A minibinder against elongation factor 1-beta, one change at a time

The binder covered a patch of beta strands on elongation factor 1-beta from Candidatus Marsarchaeota, where valines, histidines and a tyrosine lay alongside several lysines. Every binding verdict here was computed from predicted structures, with nothing measured.

Target sequence: MAKGKVVVVAKIYPKDINTDRNMILQLLSLKLNGIAEIKKVEEEPIAFGLVALKLHMVLPEDTEGGTDVIENAASSIELISNVEITHVYRL

Starting minibinder: SNPLDEPITEAQMRAVVAEVEAEYGFPHSPRSLRTLEALRKEMPRRTRDIFHFVAGVFIEDDIAAAQ

Each mutant carried one change to the binder and was compared with the parent, meaning the best design up to that point.

With F53L, the predicted complex seemed far more loosely bound. In the parent, F53 on helix 3 lay against the target's V7, K39, K40, H56 and V58, whereas the mutant had no reliable placement. Leucine is hydrophobic too, but probably could not cover the valines and lysine stems as a broad ring could.

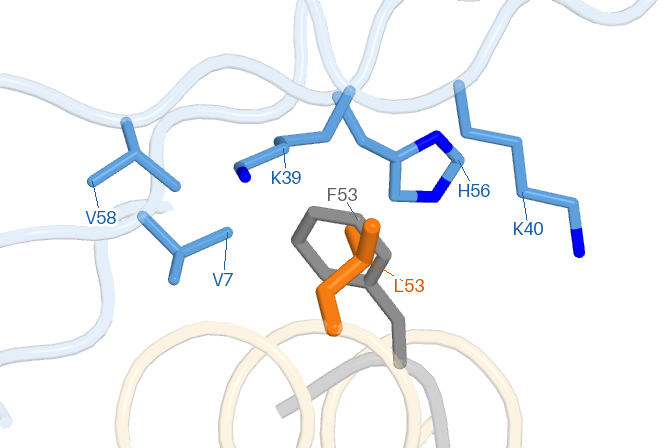
F53L, with the old side chain gray, the new one orange and target V7, K39, K40, H56 and V58 blue. Throughout, dashed lines are the polar contacts of just the one model drawn; only those that persist from model to model count as bonds in the text.

As for M43Q, it was predicted to bind much worse. The binder's loop residue M43 had rested on target Y89, and with glutamine no convincing complex emerged. A polar amide was presumably a poor substitute for a greasy thioether beside that ring.

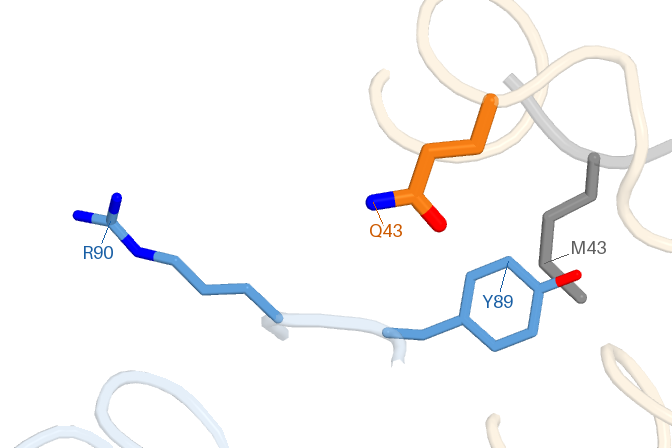
M43Q laid onto the parent's pose, with target Y89 and R90.

Relative to the parent, D49S made the modelled interaction far weaker. D49 on helix 3 had formed a salt bridge with target K54, which neutral serine cannot do. That loss may explain why the mutant's position on the target was uncertain.

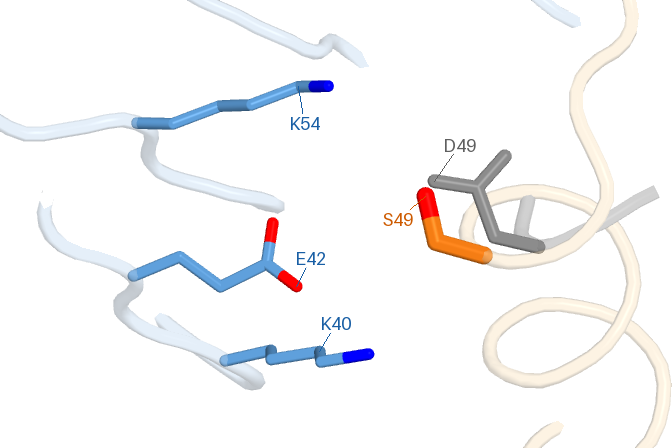
D49S beside target K40, E42 and K54.

After V54Y, the binder showed a large loss in predicted affinity. Its V54, on helix 3, had touched target L91, but the mutant found no dependable fit. Tyrosine was probably too bulky for the space between helix and sheet.

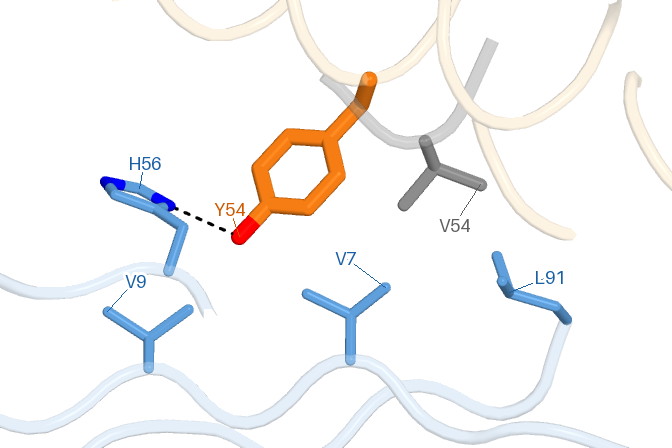
V54Y with target V7, V9, H56 and L91.

With F53P, the computed complex looked much looser and had no well-defined arrangement. The change removed the ring that had reached from target V7 to K39 and H56. Proline also lacks the backbone NH that a helix uses, so it may have distorted helix 3.

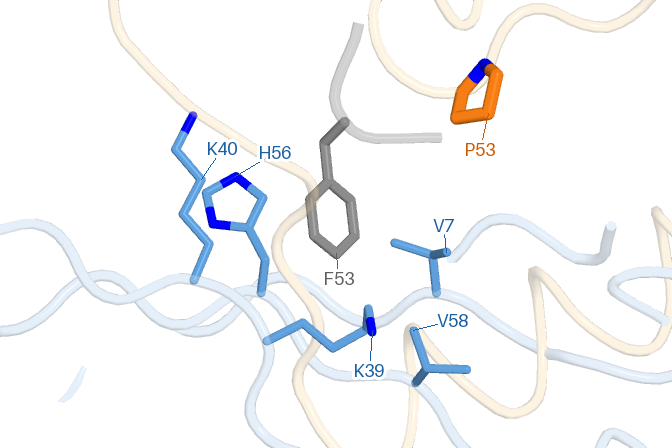
F53P overlaid on the parent's pose, with target V7, K39, K40, H56 and V58.

For V54I, the prediction was better binding. Valine had contacted target L91, and isoleucine kept that contact while also reaching Y89. One extra carbon apparently filled spare room while preserving the branched, nonpolar shape. This mutant became the parent.

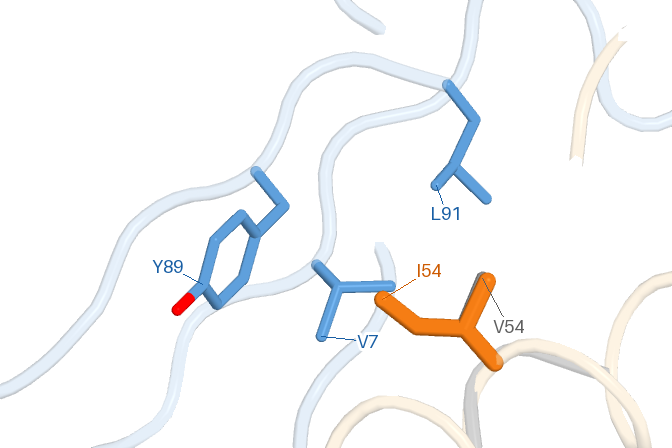
V54I with target V7, Y89 and L91.

Against the new parent, D61E made the predicted interaction much weaker. D61 on helix 3 had nestled against target M1 and A2, hydrogen bonded to their backbone and formed a salt bridge with K5. Glutamate kept the charge, yet the mutant could not be placed reliably, suggesting that the reach of the carboxylate mattered.

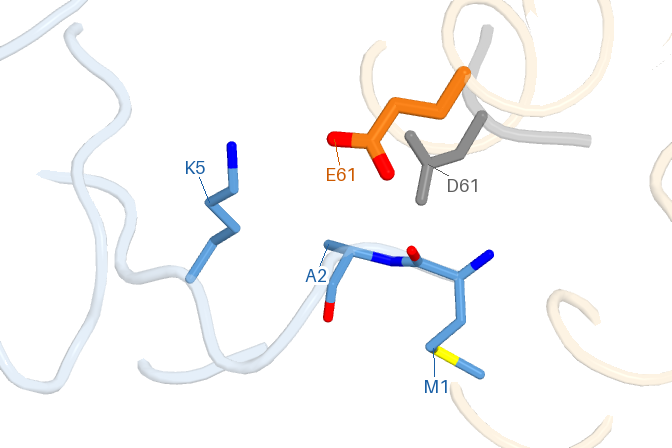
D61E with target M1, A2 and K5.

After D61P, expected affinity fell steeply, and the binding mode was unresolved. Proline could replace neither the hydrogen bonding to the target's N-terminal backbone nor the pairing with its K5, and it may also have strained the helix.

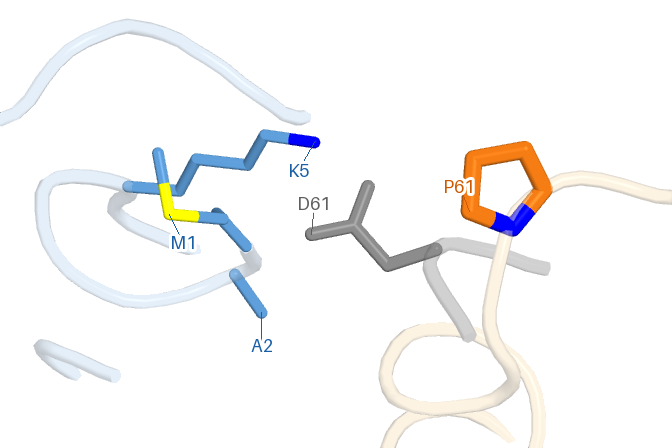
D61P set on the parent's pose, with target M1, A2 and K5.

With D49K, the modelled complex seemed far less tightly bound, with no trustworthy orientation. D49 only grazed target K54 in this parent, so a broken salt bridge was an incomplete explanation. Taken with the serine result, this suggested that an acid suited the neighbourhood of target K40 and K54, where another lysine could be repelled.

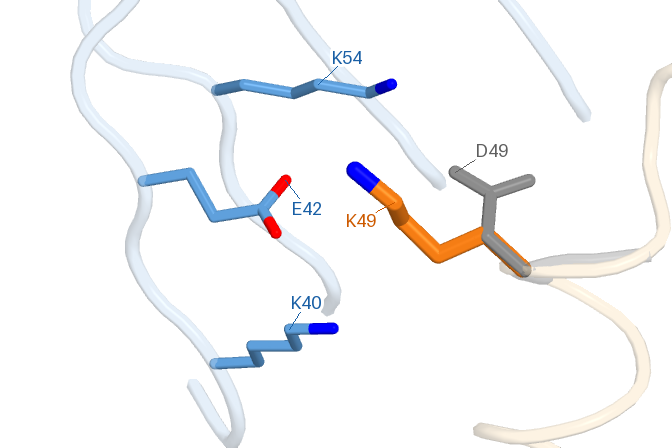
D49K laid onto the parent's pose, with target K40, E42 and K54.

The verdict on M43G was much worse predicted binding, without a settled fit. Glycine left no side chain to lean on target Y89 and probably loosened the loop. Like glutamine before it, it pointed to a need for methionine's nonpolar contact.

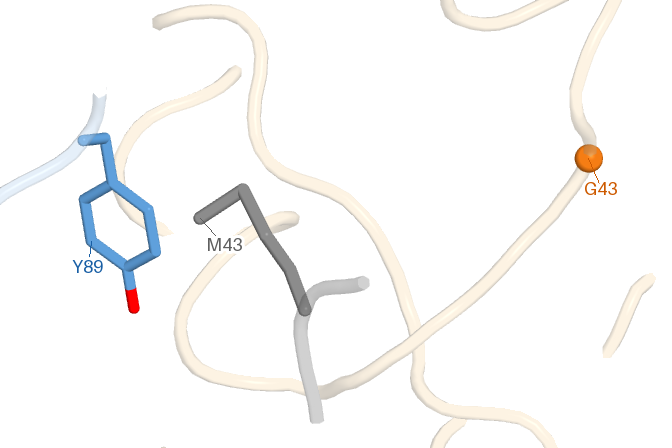
M43G overlaid on the parent's pose, with target Y89.

Compared with the parent, T47D made the computed interaction far stronger. The binder's loop residue T47 had only brushed target H87 and Y89, while aspartate hydrogen bonded to both. A carboxylate is a good acceptor for histidine NH and tyrosine OH groups, and it probably anchored the loop to that strand. T47D was carried forward alongside V54I.

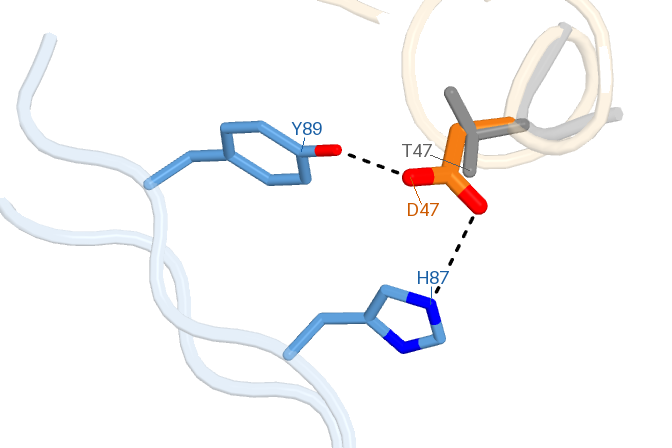
T47D with target H87 and Y89.

After F53N, predicted affinity dropped far below the new parent's, and no credible docking remained. Small, polar asparagine was presumably unable to replace the ring's packing against target V7, H56, V58 and the neighbouring lysines.

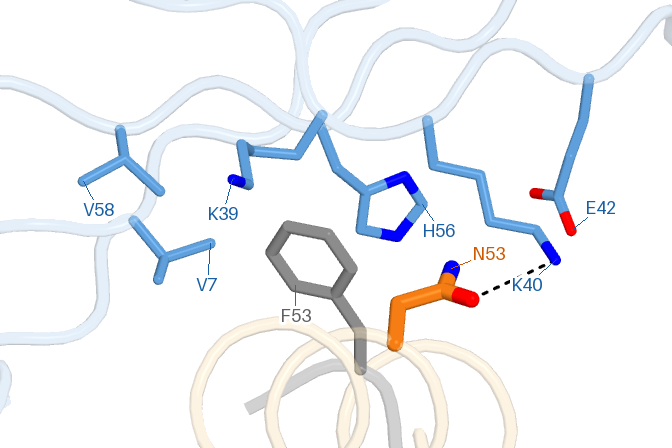
F53N with target V7, K39, K40, E42, H56 and V58.

With F53I, the predicted complex seemed more loosely bound. Isoleucine still touched target K39, K40 and H56 but lost V7 and V58. Binder V57 also moved from target K39 to A2 and L91, and binder D49 came near the like charge of target E42. The helix apparently shifted without the ring to seat it.

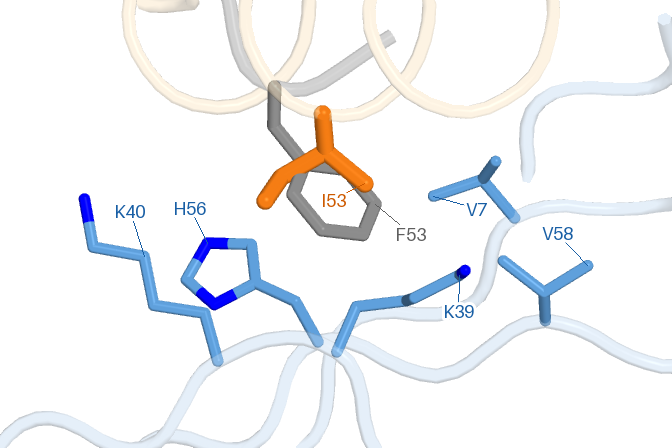
F53I with target V7, K39, K40, H56 and V58.

In the case of P44Y, computed binding was far worse, and the binder had no clear resting place. Its P44 had made only glancing contact with target Y89, so lost contacts did not explain this. Proline may have shaped the loop carrying M43 and D47, or tyrosine may have crowded it.

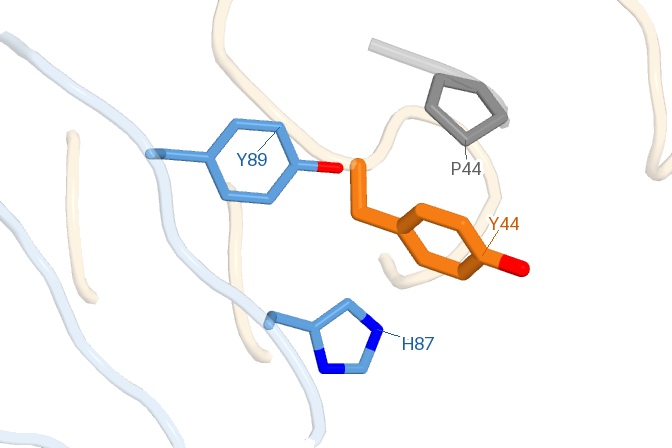
P44Y set on the parent's pose, with target H87 and Y89.

Relative to the parent, I54Y weakened the modelled interaction greatly. Isoleucine's packing against target Y89 and L91 gave way to an uncertain placement. Tyrosine had now fared badly here in two backgrounds, supporting the idea of a size limit.

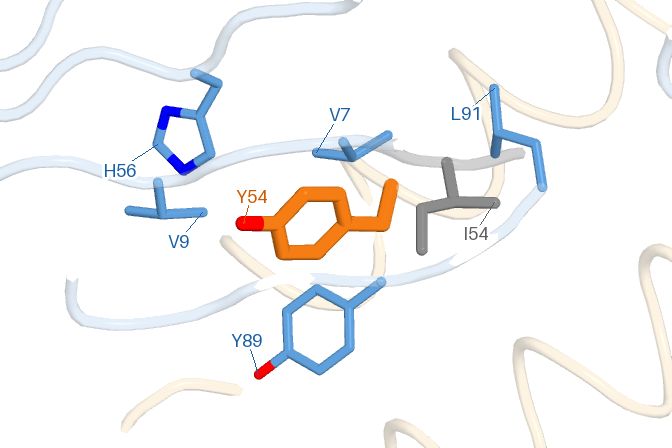
I54Y with target V7, V9, H56, Y89 and L91.

After T35I, expected affinity was about level with the parent's. T35 on helix 2 had no consistent target contact, while isoleucine reached target K3. Touching a flexible lysine near the chain's end probably added little, and the change was not kept.

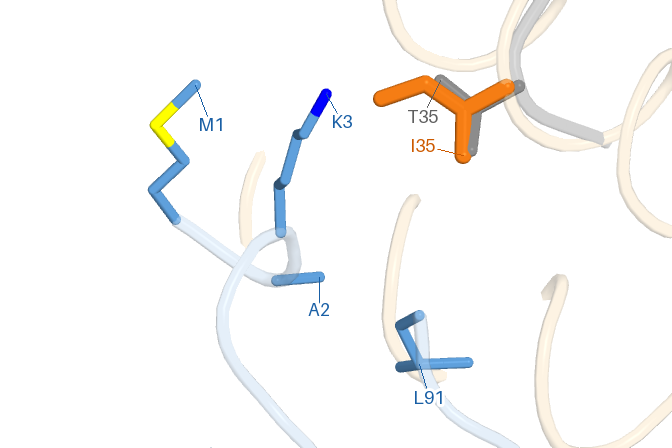
T35I with target M1, A2, K3 and L91.

With I50V, the computed complex seemed about as tightly bound as before. Either side chain at this helix 3 position sat against target V9, H87 and Y89, so the extra carbon appeared dispensable. The parent kept isoleucine.

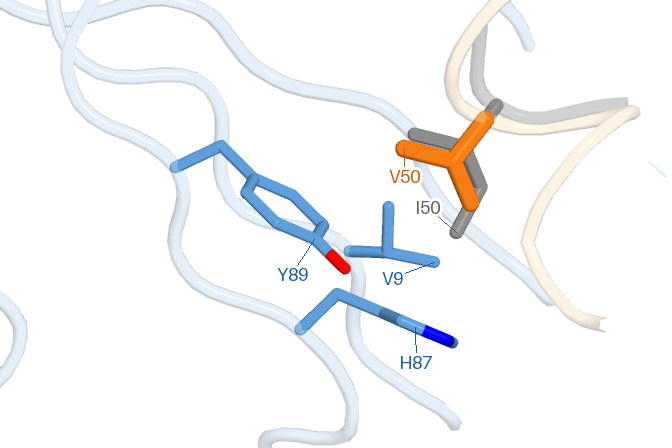
I50V with target V9, H87 and Y89.

As for F58L, it was predicted to bind better. F58 on helix 3 had contacted target A2 and L91, and leucine retained only L91. Elsewhere, binder T35 and L39 gained packing against target L91 and Y89, respectively. On the other hand, binder D47 lost its hydrogen bond to target Y89, binder F53 lost target V58, and binder D49 approached the like-charged target E42. The smaller side chain may have let helix 2 settle closer, outweighing those costs. This mutant became the parent.

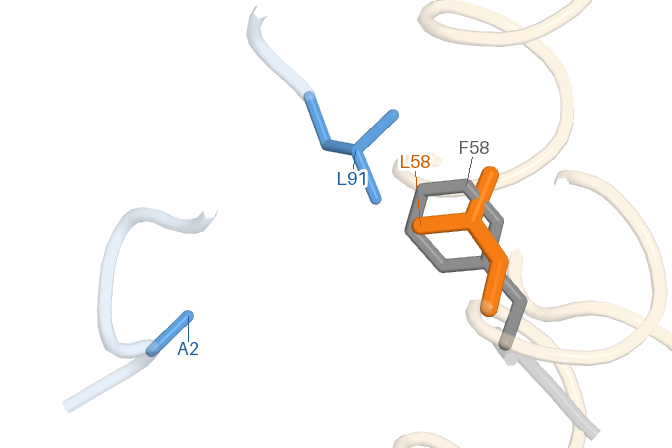
F58L with target A2 and L91.

Against that parent, R48L made the predicted interaction neither appreciably stronger nor weaker. Neither residue at this helix 3 position held a steady contact with the target. Binder D47 regained its hydrogen bond to target Y89 without evident benefit, and the change was left out.

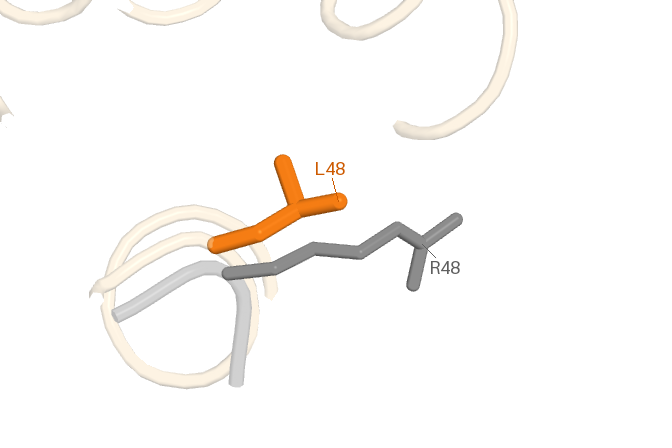
R48L, with no target residue close enough to be drawn.

The best design overall carried T47D, V54I and F58L. It was predicted to bind far better than the start, with a confidently modelled interface.

Final sequence: SNPLDEPITEAQMRAVVAEVEAEYGFPHSPRSLRTLEALRKEMPRRDRDIFHFIAGVLIEDDIAAAQ

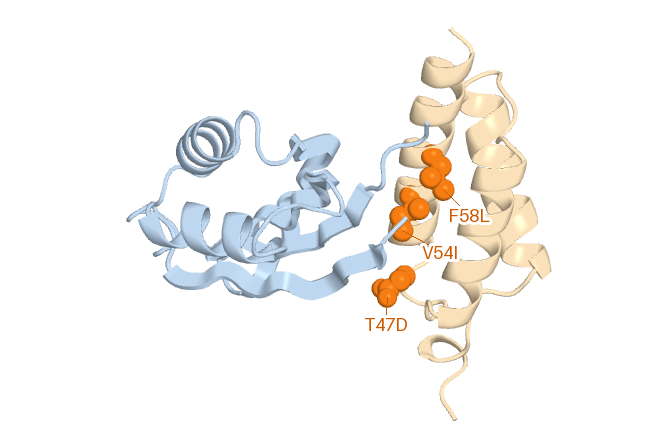
The final complex, with the target pale blue, the binder pale orange and the side chains that differ from the start as orange spheres.

For this target, the predictions favored a hydrophobic face on helix 3 with closely matched side-chain sizes. That meant phenylalanine at 53 over target V7, K39, K40 and H56, isoleucine at 54 against target V7, Y89 and L91, and leucine at 58 on target L91. Position 50 accepted isoleucine or valine. In the binder's loop, they favored methionine at 43 on target Y89, proline at 44, and aspartate at 47 hydrogen bonding to target H87.

Around that core, they favored acids facing lysines. Binder D49 paired with target K54 and binder D61 with target K5, while binder E60, which was never varied, paired with target K39. The changes to avoid, by these predictions, were removing the ring at 53, putting tyrosine at 44 or 54, using glutamine or glycine at 43, neutralizing or reversing the charge at 49, lengthening the acid at 61, and placing proline at contact positions in helix 3.